# Design review of a minibinder against a 2Fe-2S iron-sulfur cluster-binding protein

The target is a 2Fe-2S iron-sulfur cluster-binding protein from Enterobacteriaceae.

Target sequence: NDPSLRHKVIFAKSGREEIWTTDKGTLLNFGEKLGVKMPSGCRVGQCGSCSTKVIAGNVQHLNGVEPSDEGAWLTCQCIPAGDITIDA

Starting binder sequence: NEPLQMFRNYLPYVPNEADIKREIKNLIDGIPDTKKMLKQFKKAYKKVRKKKSKKAKKRKRRLRRRIRRNKRAIRLQKFFIRGFRRVLA

Structure prediction before any mutation:
């Protein structure tokens, strides 16, 4: 992915505001590196344990990942599609 | 090249050695929990398997999907562990 991408991520529950770049990895990777409490599980986009609400903005899933039963917001397999606010 | 293509389905960037080691550890640590969830969903499915109500049918569909996804999760966890180890070797 484009290493020049820069997107603001607001972690609404923890009160953090940080700039995501592609080298920060998935949203789950990013939150964990920052010390934000993030639910996790299988880390391959299947179990749904990492599901996190996107309050504002959009995310995109990495190729080859099937959506969970409840929709698309698996932080272990997604990245910001622009500036976002997530409930973490 | 081929190792880079593997990462497109897992990470949005090309990982360095430290990143790969971290991802391997995280995947290995997740397998027991995934197996536990699989066993729990199979047990729950067995309890409702013979029920025929509309509510029971909806629950069985959800449980079958959960079982299928957790089985796939273990296959994928092992696939990525093996692949990442080859990159380190």
């Amino acid at each position: 992915n484009d290493p020049s991408l820069r997107h603001k991520v607001i972690f609404a529950k923890s009160g953090r505001e940080e700039i995501w770049t592609t080298d920060k990895g998935t949203l789950l990777n990013f939150g964990e590196k920052l010390g934000v409490k993030m639910p996790s599980g299988c880390r391959v986009g299947q179990c749904g344990s990492c599901s996190t609400k996107v309050i504002a903005g959009n995310v995109q899933h990495l190729n080859g990942v099937e959506p969970s039963d409840e929709g698309a917001w698996l932080t272990c397999q997604c990245i910001p599609a622009g500036d976002i606010t997530i409930d973490a | 090249n081929e190792p880079l293509q593997m990462f497109r389905n897992y990470l949005p960037y090309v990982p360095n050695e430290a990143d790969i080691k971290r991802e391997i550890k995280n995947l290995i640590d997740g397998i027991p929990d995934t197996k536990k969830m699989l066993k729990q969903f199979k047990k729950a499915y067995k309890k409702v398997r013979k029920k025929k109500s509309k509510k029971a049918k909806k629950r069985k569909r959800r449980l079958r999907r959960r079982i299928r996804r957790n089985k796939r999760a273990i296959r994928l966890q092992k696939f990525f562990i093996r692949g990442f180890r080859r990159v380190l070797a």

All structures and mutation effects described here are computed predictions rather than measurements.

Trial 1. Met37Gln changes a residue in the binder's second helix that rests against target Cys47. Once it is introduced, the predicted interaction is essentially unaltered, and the starting design remains the current lead. The glutamine forms a hydrogen bond to target Ser49, which may offset the lost nonpolar contact.

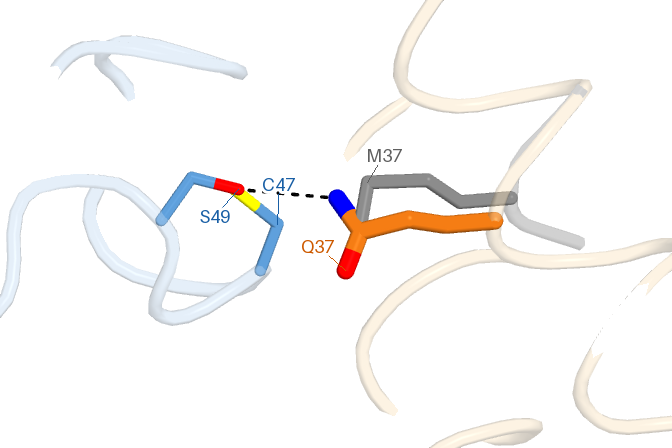
Binder Met37Gln with target Cys47 and Ser49, showing the old side chain in gray, the new one in orange and target residues in blue. Only one of the repeated predictions is pictured each time, with dashes for its possible hydrogen bonds; the text counts only contacts that most of the models share.

Trial 2. Tyr10Arg, in the binder's first helix, is paired with Leu27Tyr in the second. Both original residues only graze the target, around Arg43 and Val44. The pair yields a binder expected to grip about as firmly as the current lead, and is not kept. Arg10 reaches target Asn63 and Tyr27 lies against target Arg43 and Val44, but binder Glu23 loses its hydrogen bond to target Asn29, so gains and losses may cancel.

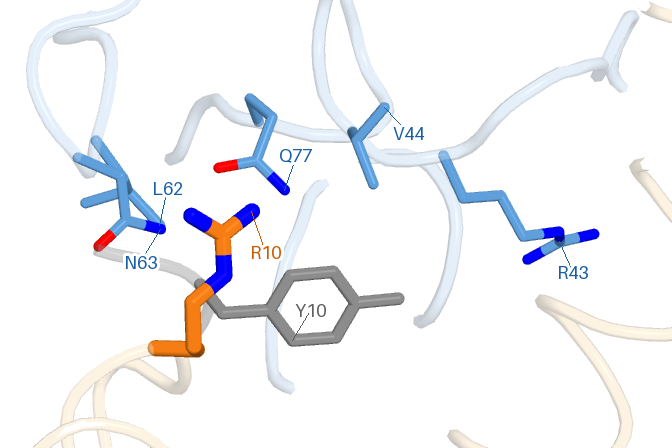
Binder Tyr10Arg with target Arg43, Val44, Leu62, Asn63 and Gln77.

Trial 3. Ala73Gly and Val87Ala both fall in the binder's third helix, where Ala73 sits against target Cys42 and Gln46 and Val87 makes no lasting contact. In this model, they leave the binder no better or worse at binding, and neither is adopted. Gly73 only brushes target Val44 and Gln46, while Ala87 stays clear. The alanine's methyl group apparently contributes little.

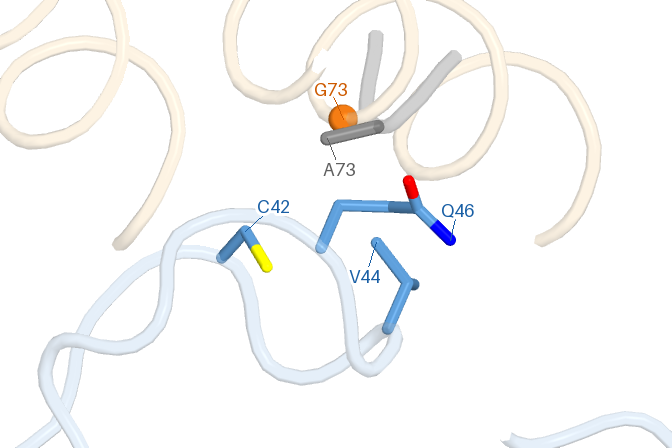
Binder Ala73Gly with target Cys42, Val44 and Gln46.

Trial 4. Ala73Leu enlarges the same small binder side chain facing target Cys42 and Gln46. Carrying it, the binder is predicted to bind far worse than the current lead, which stands. No reliable placement on the target emerges. The helix probably passes too close to this loop to admit a bulky, branched side chain.

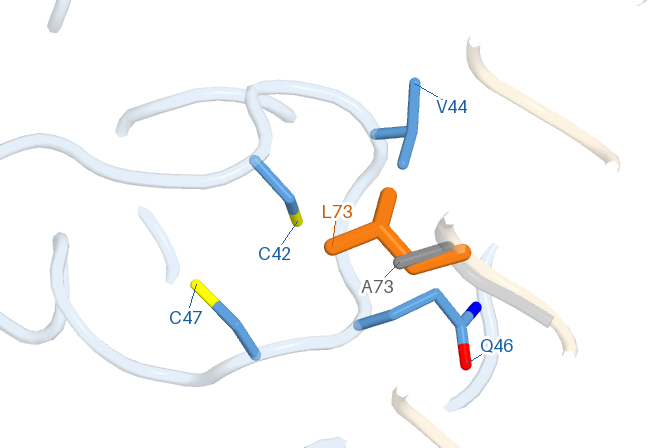
Binder Ala73Leu, overlaid on the earlier design's pose, with target Cys42, Val44, Gln46 and Cys47.

Trial 5. Glu23Gly removes the second helix's hydrogen bond to target Asn29. Alongside it, Arg72Val replaces a third-helix residue that lies against and hydrogen-bonds to target Gln46 and forms a salt bridge with target Glu66. The sequence containing both is modelled as binding much more loosely and is discarded. Its position on the target is uncertain. Lost polar contacts could be responsible, as could the low helix propensity of glycine and valine.

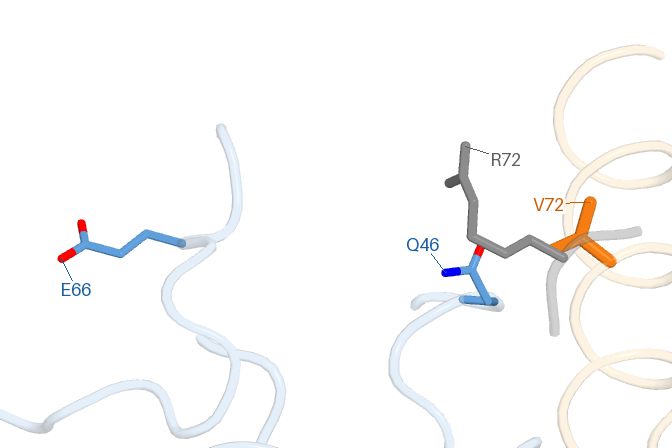
Binder Arg72Val with target Gln46 and Glu66.

Trial 6. Glu23Lys, on its own, reverses the charge of the binder residue that hydrogen-bonds to target Asn29. Relative to the current lead, it is predicted to strongly disfavor complex formation and is dropped. No dependable bound arrangement is found. The binder is already rich in positive charge, and a lysine here may be poorly suited to a target surface bearing Lys33 and Arg43.

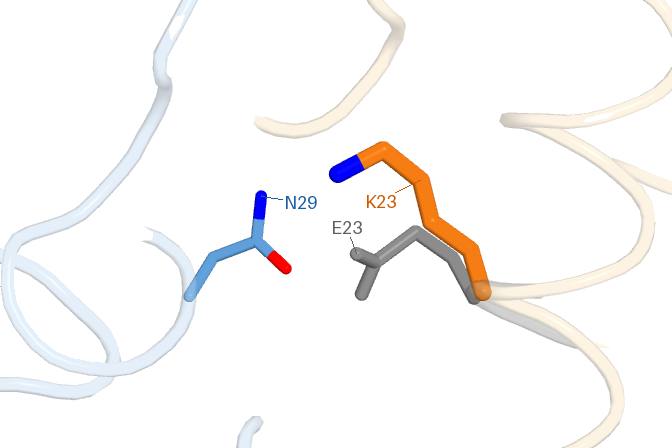
Binder Glu23Lys with target Asn29.

Trial 7. Phe41Tyr adds a hydroxyl to a second-helix residue with no persistent target contact. With it in place, the computed interaction holds about steady, and the current lead is retained. The tyrosine also stays away from the target, so this conservative change has little evident way to matter.

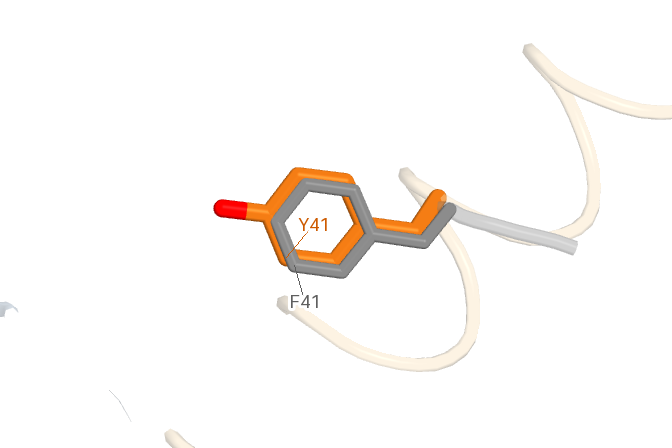
Binder Phe41Tyr, with no target residue near enough to draw.

Trial 8. Asn26Trp alters a second-helix residue lying against target Arg43, and Arg69Met alters one in the third helix. Binder Arg69 hydrogen-bonds to the backbone of target Gly45, Gln46, Glu66 and Pro67, leans on Gln46 and forms a salt bridge with Glu66. Together they yield a binder expected to grip less firmly than the current lead, and both are set aside. The variant cannot be placed with confidence. Methionine cannot reproduce that polar network and tryptophan may crowd its site, but the two effects cannot be separated.

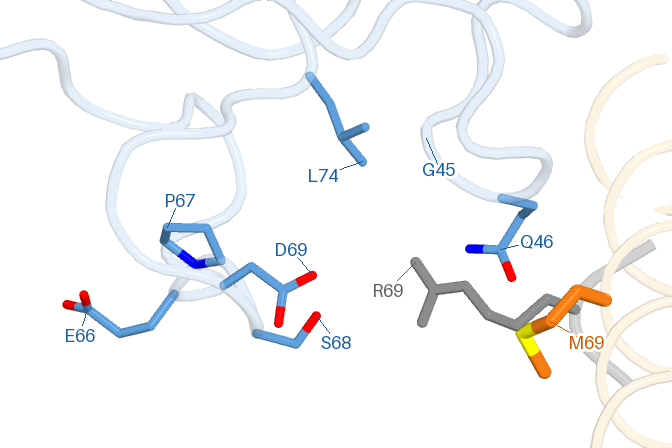
Binder Arg69Met with target Gly45, Gln46, Glu66, Pro67 and neighboring residues.

Trial 9. Thr34Val swaps a hydroxyl for a methyl on a second-helix residue that just grazes target Cys42. In this model, it appears to leave the binder better at binding, and the variant becomes the current lead. Val34 now sits against that cysteine, although binder Glu23 loses its hydrogen bond to target Asn29. Valine is close to threonine in shape, so the gain probably comes from a better nonpolar match to the sulfur-bearing side chain.

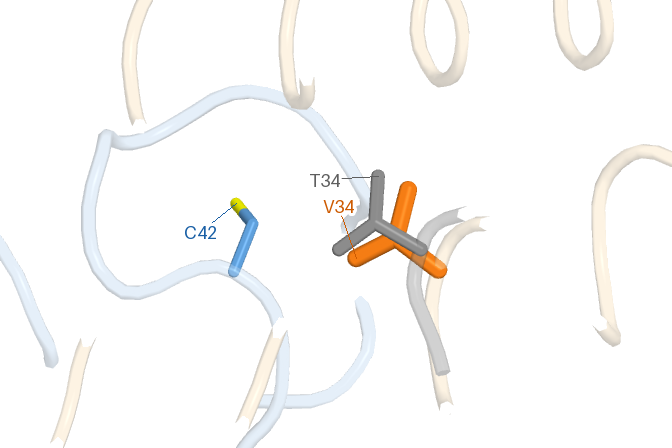
Binder Thr34Val with target Cys42.

Trial 10. Arg65Asn and Ala73Leu change two third-helix residues, the first salt-bridged to target Asp69 and the second touching target Cys42 and Gln46. Carrying both, the binder is predicted to bind far worse than the current lead, so neither is kept. Asn65 has no stable contact, while Leu73 extends to target Cys47. The binder shifts: its Pro12 leaves target Asn1, Gly25 and Ile79, and its Asn9, Tyr10 and Tyr13 meet target Asn63, Thr26 and Leu62, respectively. Given trial 4, the leucine could account for the loss by itself.

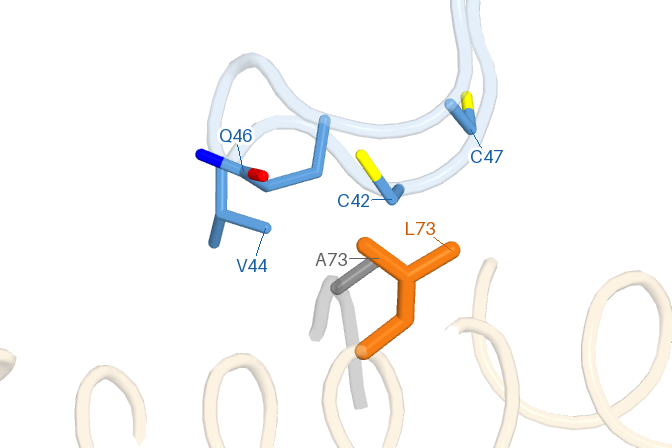
Binder Ala73Leu with target Cys42, Val44, Gln46 and Cys47.

Trial 11. Tyr13Ile replaces a first-helix ring that rests on target Asp23 and Gly25. It comes with Glu23Lys, at a binder residue that now only brushes target Asn29. This sequence is modelled as binding much more loosely, and the current lead stays. There is no trustworthy pose to inspect. Since the lysine alone had a similar effect in trial 6, little can be concluded about the isoleucine.

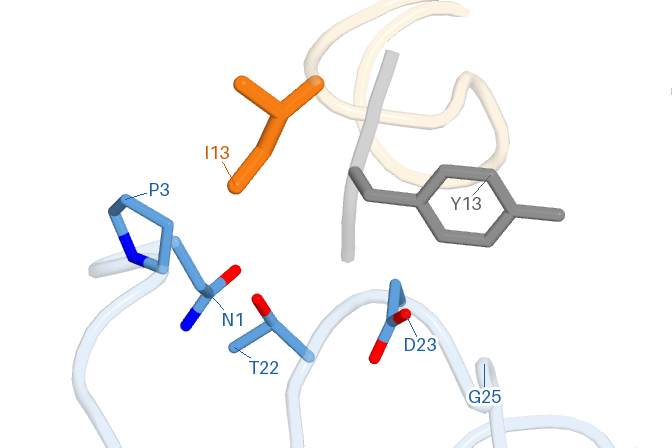
Binder Tyr13Ile, overlaid on the earlier design's pose, with target Asn1, Pro3, Thr22, Asp23 and Gly25.

Trial 12. Arg72Ala and Gln77Met both sit in the third helix. Binder Arg72 contacts and hydrogen-bonds to target Gln46, while binder Gln77 lies against target Cys42 and Val44 and hydrogen-bonds to the Cys42 backbone. Relative to the current lead, the pair seems to disfavor the predicted complex and is not adopted. Ala72 scarcely reaches Gln46, Met77 keeps the packing without the hydrogen bond, and binder Tyr10 gains contact with target Val44. Either the reduced cover over Gln46 or the lost polar contacts could explain the decline.

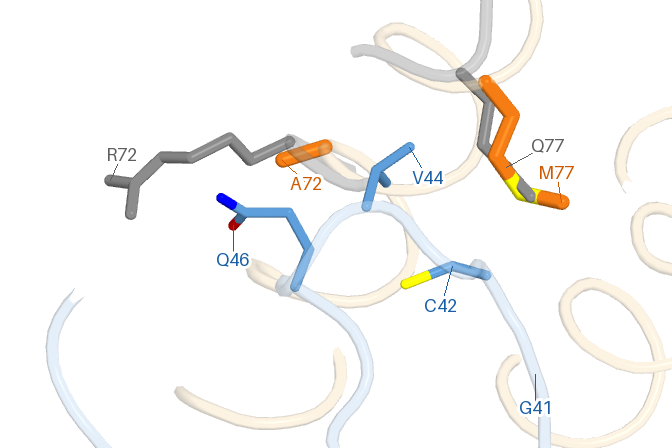
Binder Gln77Met and Arg72Ala with target Gly41, Cys42, Val44 and Gln46.

Trial 13. Glu23Met puts a neutral side chain where the binder's glutamate lightly touches target Asn29. Once it is introduced, the predicted interaction weakens sharply, and the mutation is dropped. Met23 finds no lasting partner. Binder Asn9 and Tyr10 engage target Asn63, but binder Pro12 loses its backbone hydrogen bond to target Asn1, and binder Arg65 its salt bridge to target Asp69. The glutamate's faint contact does not explain so large an effect; with the lysine result, it suggests that the negative charge matters.

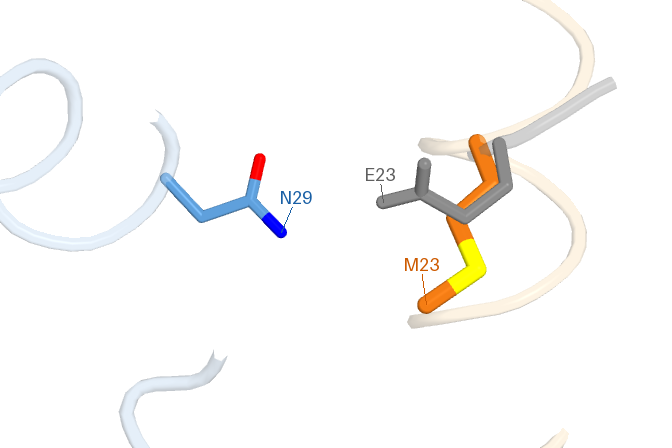
Binder Glu23Met with target Asn29.

Trial 14. Phe7Met and Tyr10Arg alter the first helix, where Phe7 has no regular target contact and Tyr10 now hydrogen-bonds to the backbone of target Arg43. They yield a binder expected to grip less firmly than the current lead, which is unchanged. Met7 stays out of contact, and Arg10 keeps the hydrogen bond and also touches target Val44. Binder Asn9 meets target Asn63, while binder Arg65 loses its salt bridge to target Asp69. These changes offer no clear explanation, especially as Arg10 was part of a neutral pair in trial 2.

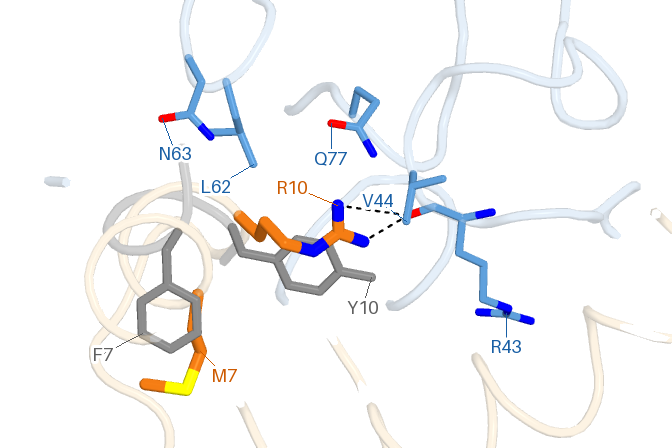
Binder Tyr10Arg and Phe7Met with target Arg43, Val44, Leu62, Asn63 and Gln77.

Trial 15. Glu23Asp shortens the binder residue grazing target Asn29, and Ala73Glu adds length and charge opposite target Cys42 and Gln46. In this model, they leave the binder much worse at binding, and neither goes forward. Asp23 remains in faint contact, Glu73 reaches target Cys47, and the binder shifts, pulling its Pro12 off the target. Crowding at position 73 is a plausible cause, though aspartate may also be too short to stand in for Glu23.

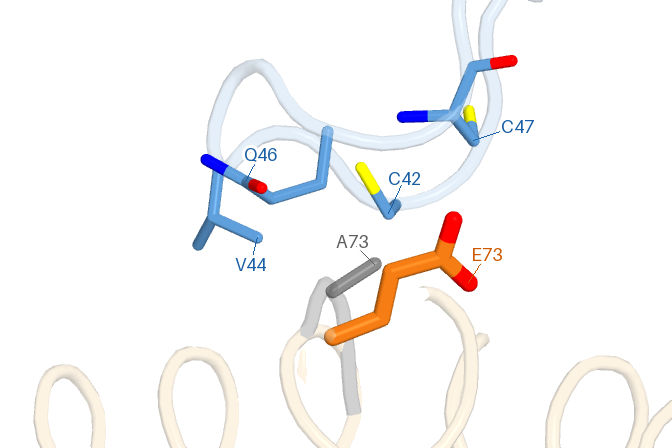
Binder Ala73Glu with target Cys42, Val44, Gln46 and Cys47.

Trial 16. Ala73Met places a long, flexible side chain at the binder position touching target Cys42 and Gln46. Carrying it, the binder is predicted to bind worse than the current lead, and the alanine stays. Met73 adds contact with target Cys47, and the pose shifts much as in trial 10. Space again appears to be the limit, with unbranched methionine perhaps easier to accommodate than leucine.

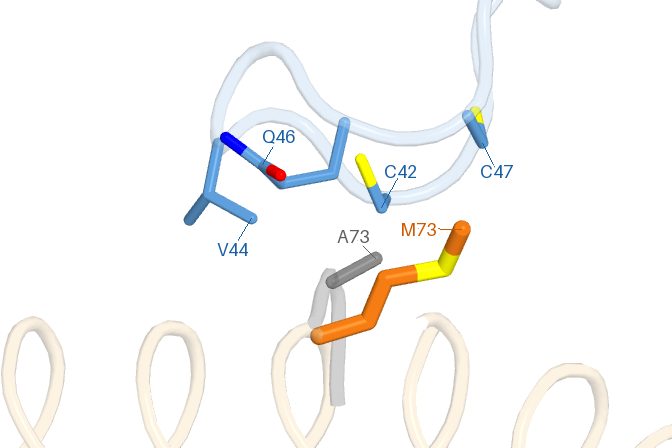
Binder Ala73Met with target Cys42, Val44, Gln46 and Cys47.

Trial 17. Pro15Ser changes a binder loop residue with no sustained target contact, and Arg72Leu replaces the third-helix residue that touches and hydrogen-bonds to target Gln46. The sequence containing both is modelled as binding much more tightly and becomes the current lead. Ser15 remains off the target, and Leu72 rests against Gln46 without a hydrogen bond. The binder shifts: its Pro12 lets go, its Asn9 hydrogen-bonds to target Asn63 and the Leu62 backbone, and its Tyr10 meets target Thr26. Similar shifts accompanied poorer outcomes, so the movement alone does not explain the gain. Leucine may cover Gln46 well while serine relaxes the loop, but neither mutation is tested separately.

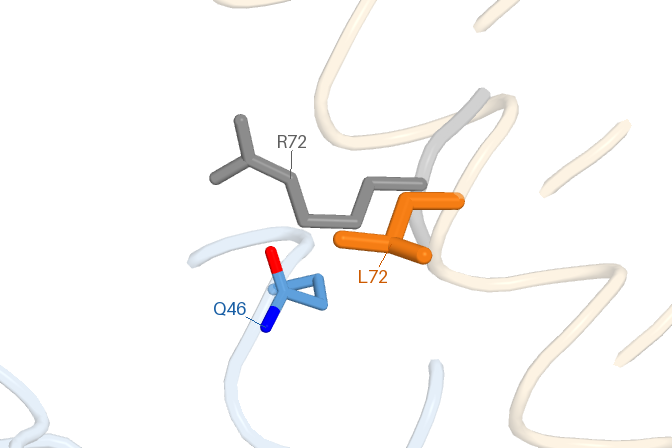
Binder Arg72Leu with target Gln46.

Trial 18. Met6Phe and Tyr10Gln replace first-helix residues that now lie against target Asn63 and Thr26, respectively. Relative to the current lead, they are predicted to strongly disfavor complex formation, and both are discarded. Phe6 makes no consistent contact, and Gln10 only skims target Asn63. The helix probably depends on one or both of the lost contacts in its new position.

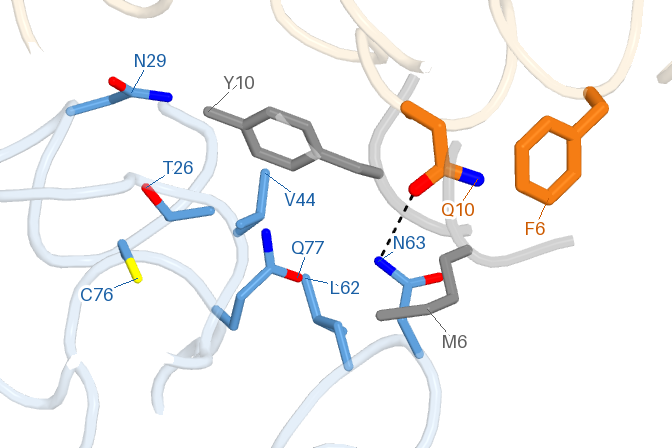
Binder Tyr10Gln and Met6Phe with target Thr26, Asn29, Val44, Leu62, Asn63, Cys76 and Gln77.

Trial 19. Gly30Leu adds a side chain where the second helix passes lightly by target Gly41, and Leu72Phe enlarges the binder residue resting on target Gln46. Once they are introduced, the predicted interaction weakens, and the current lead stands. Leu30 contacts target Gly41 and Arg43, and Phe72 stays against Gln46. Added bulk at either site may keep the helices from seating closely, although the contacts show no definite cause.

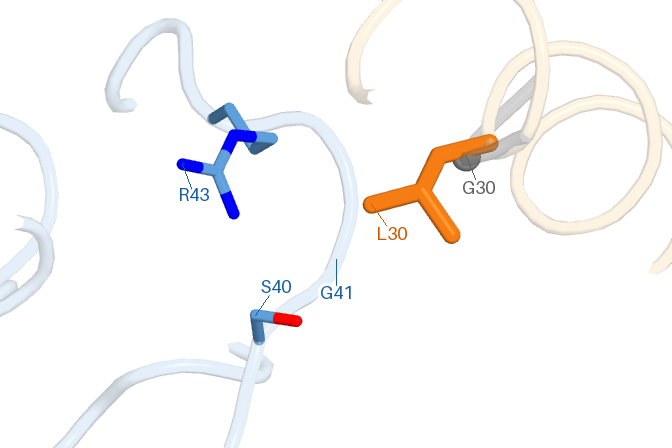
Binder Gly30Leu with target Ser40, Gly41 and Arg43.

The best design overall is that of trial 17, carrying Pro15Ser, Thr34Val and Arg72Leu. It is predicted to bind far better than the starting design, with a confidently modelled interface.

Final binder sequence: NEPLQMFRNYLPYVSNEADIKREIKNLIDGIPDVKKMLKQFKKAYKKVRKKKSKKAKKRKRRLRRRIRRNKLAIRLQKFFIRGFRRVLA

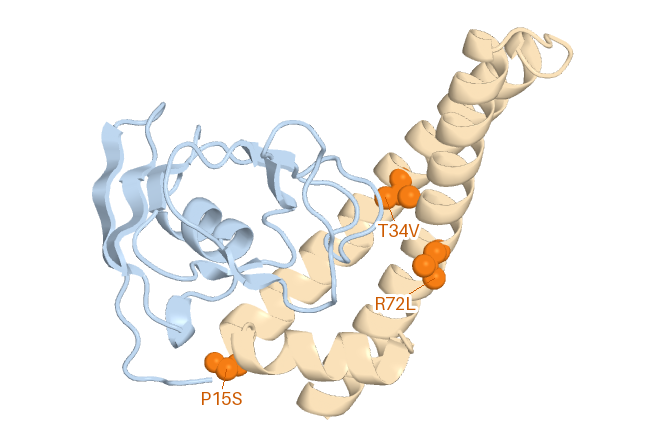
The whole final complex, with the target in pale blue, the binder in pale orange and side chains that differ from the start as orange spheres.

The predictions favor close, mostly nonpolar cover of the target loop from Cys42 to Cys47. Binder Val34 meets Cys42, the one improvement traced to a single mutation, and binder Met37 meets Cys47, though glutamine serves about as well. On the binder's third helix, Arg69, Leu72, Leu76 and Phe80 cover target Gln46 and Val44, while Gln77 supplies a hydrogen bond to the target's Cys42 backbone. Binder position 73 should stay small, as alanine or perhaps glycine. Leucine is preferred at 72, with the caveat that it arrives together with Ser15.

Around that core, the models favor keeping binder Glu23, which forms a salt bridge with target Arg43 in the final complex, and binder Asp19, which pairs with target Lys33. The first helix contributes Met6 and the hydrogen-bonding Asn9 at target Asn63, Tyr10 at target Thr26, and Tyr13 against target Gly25, Leu62 and Ile79.

The clearest things to avoid are large side chains at binder position 73 and loss of the negative charge at 23. Extra bulk at 30 and 72, and removal of the polar groups at 69 and 77, also look unfavorable, although that evidence comes only from paired mutations.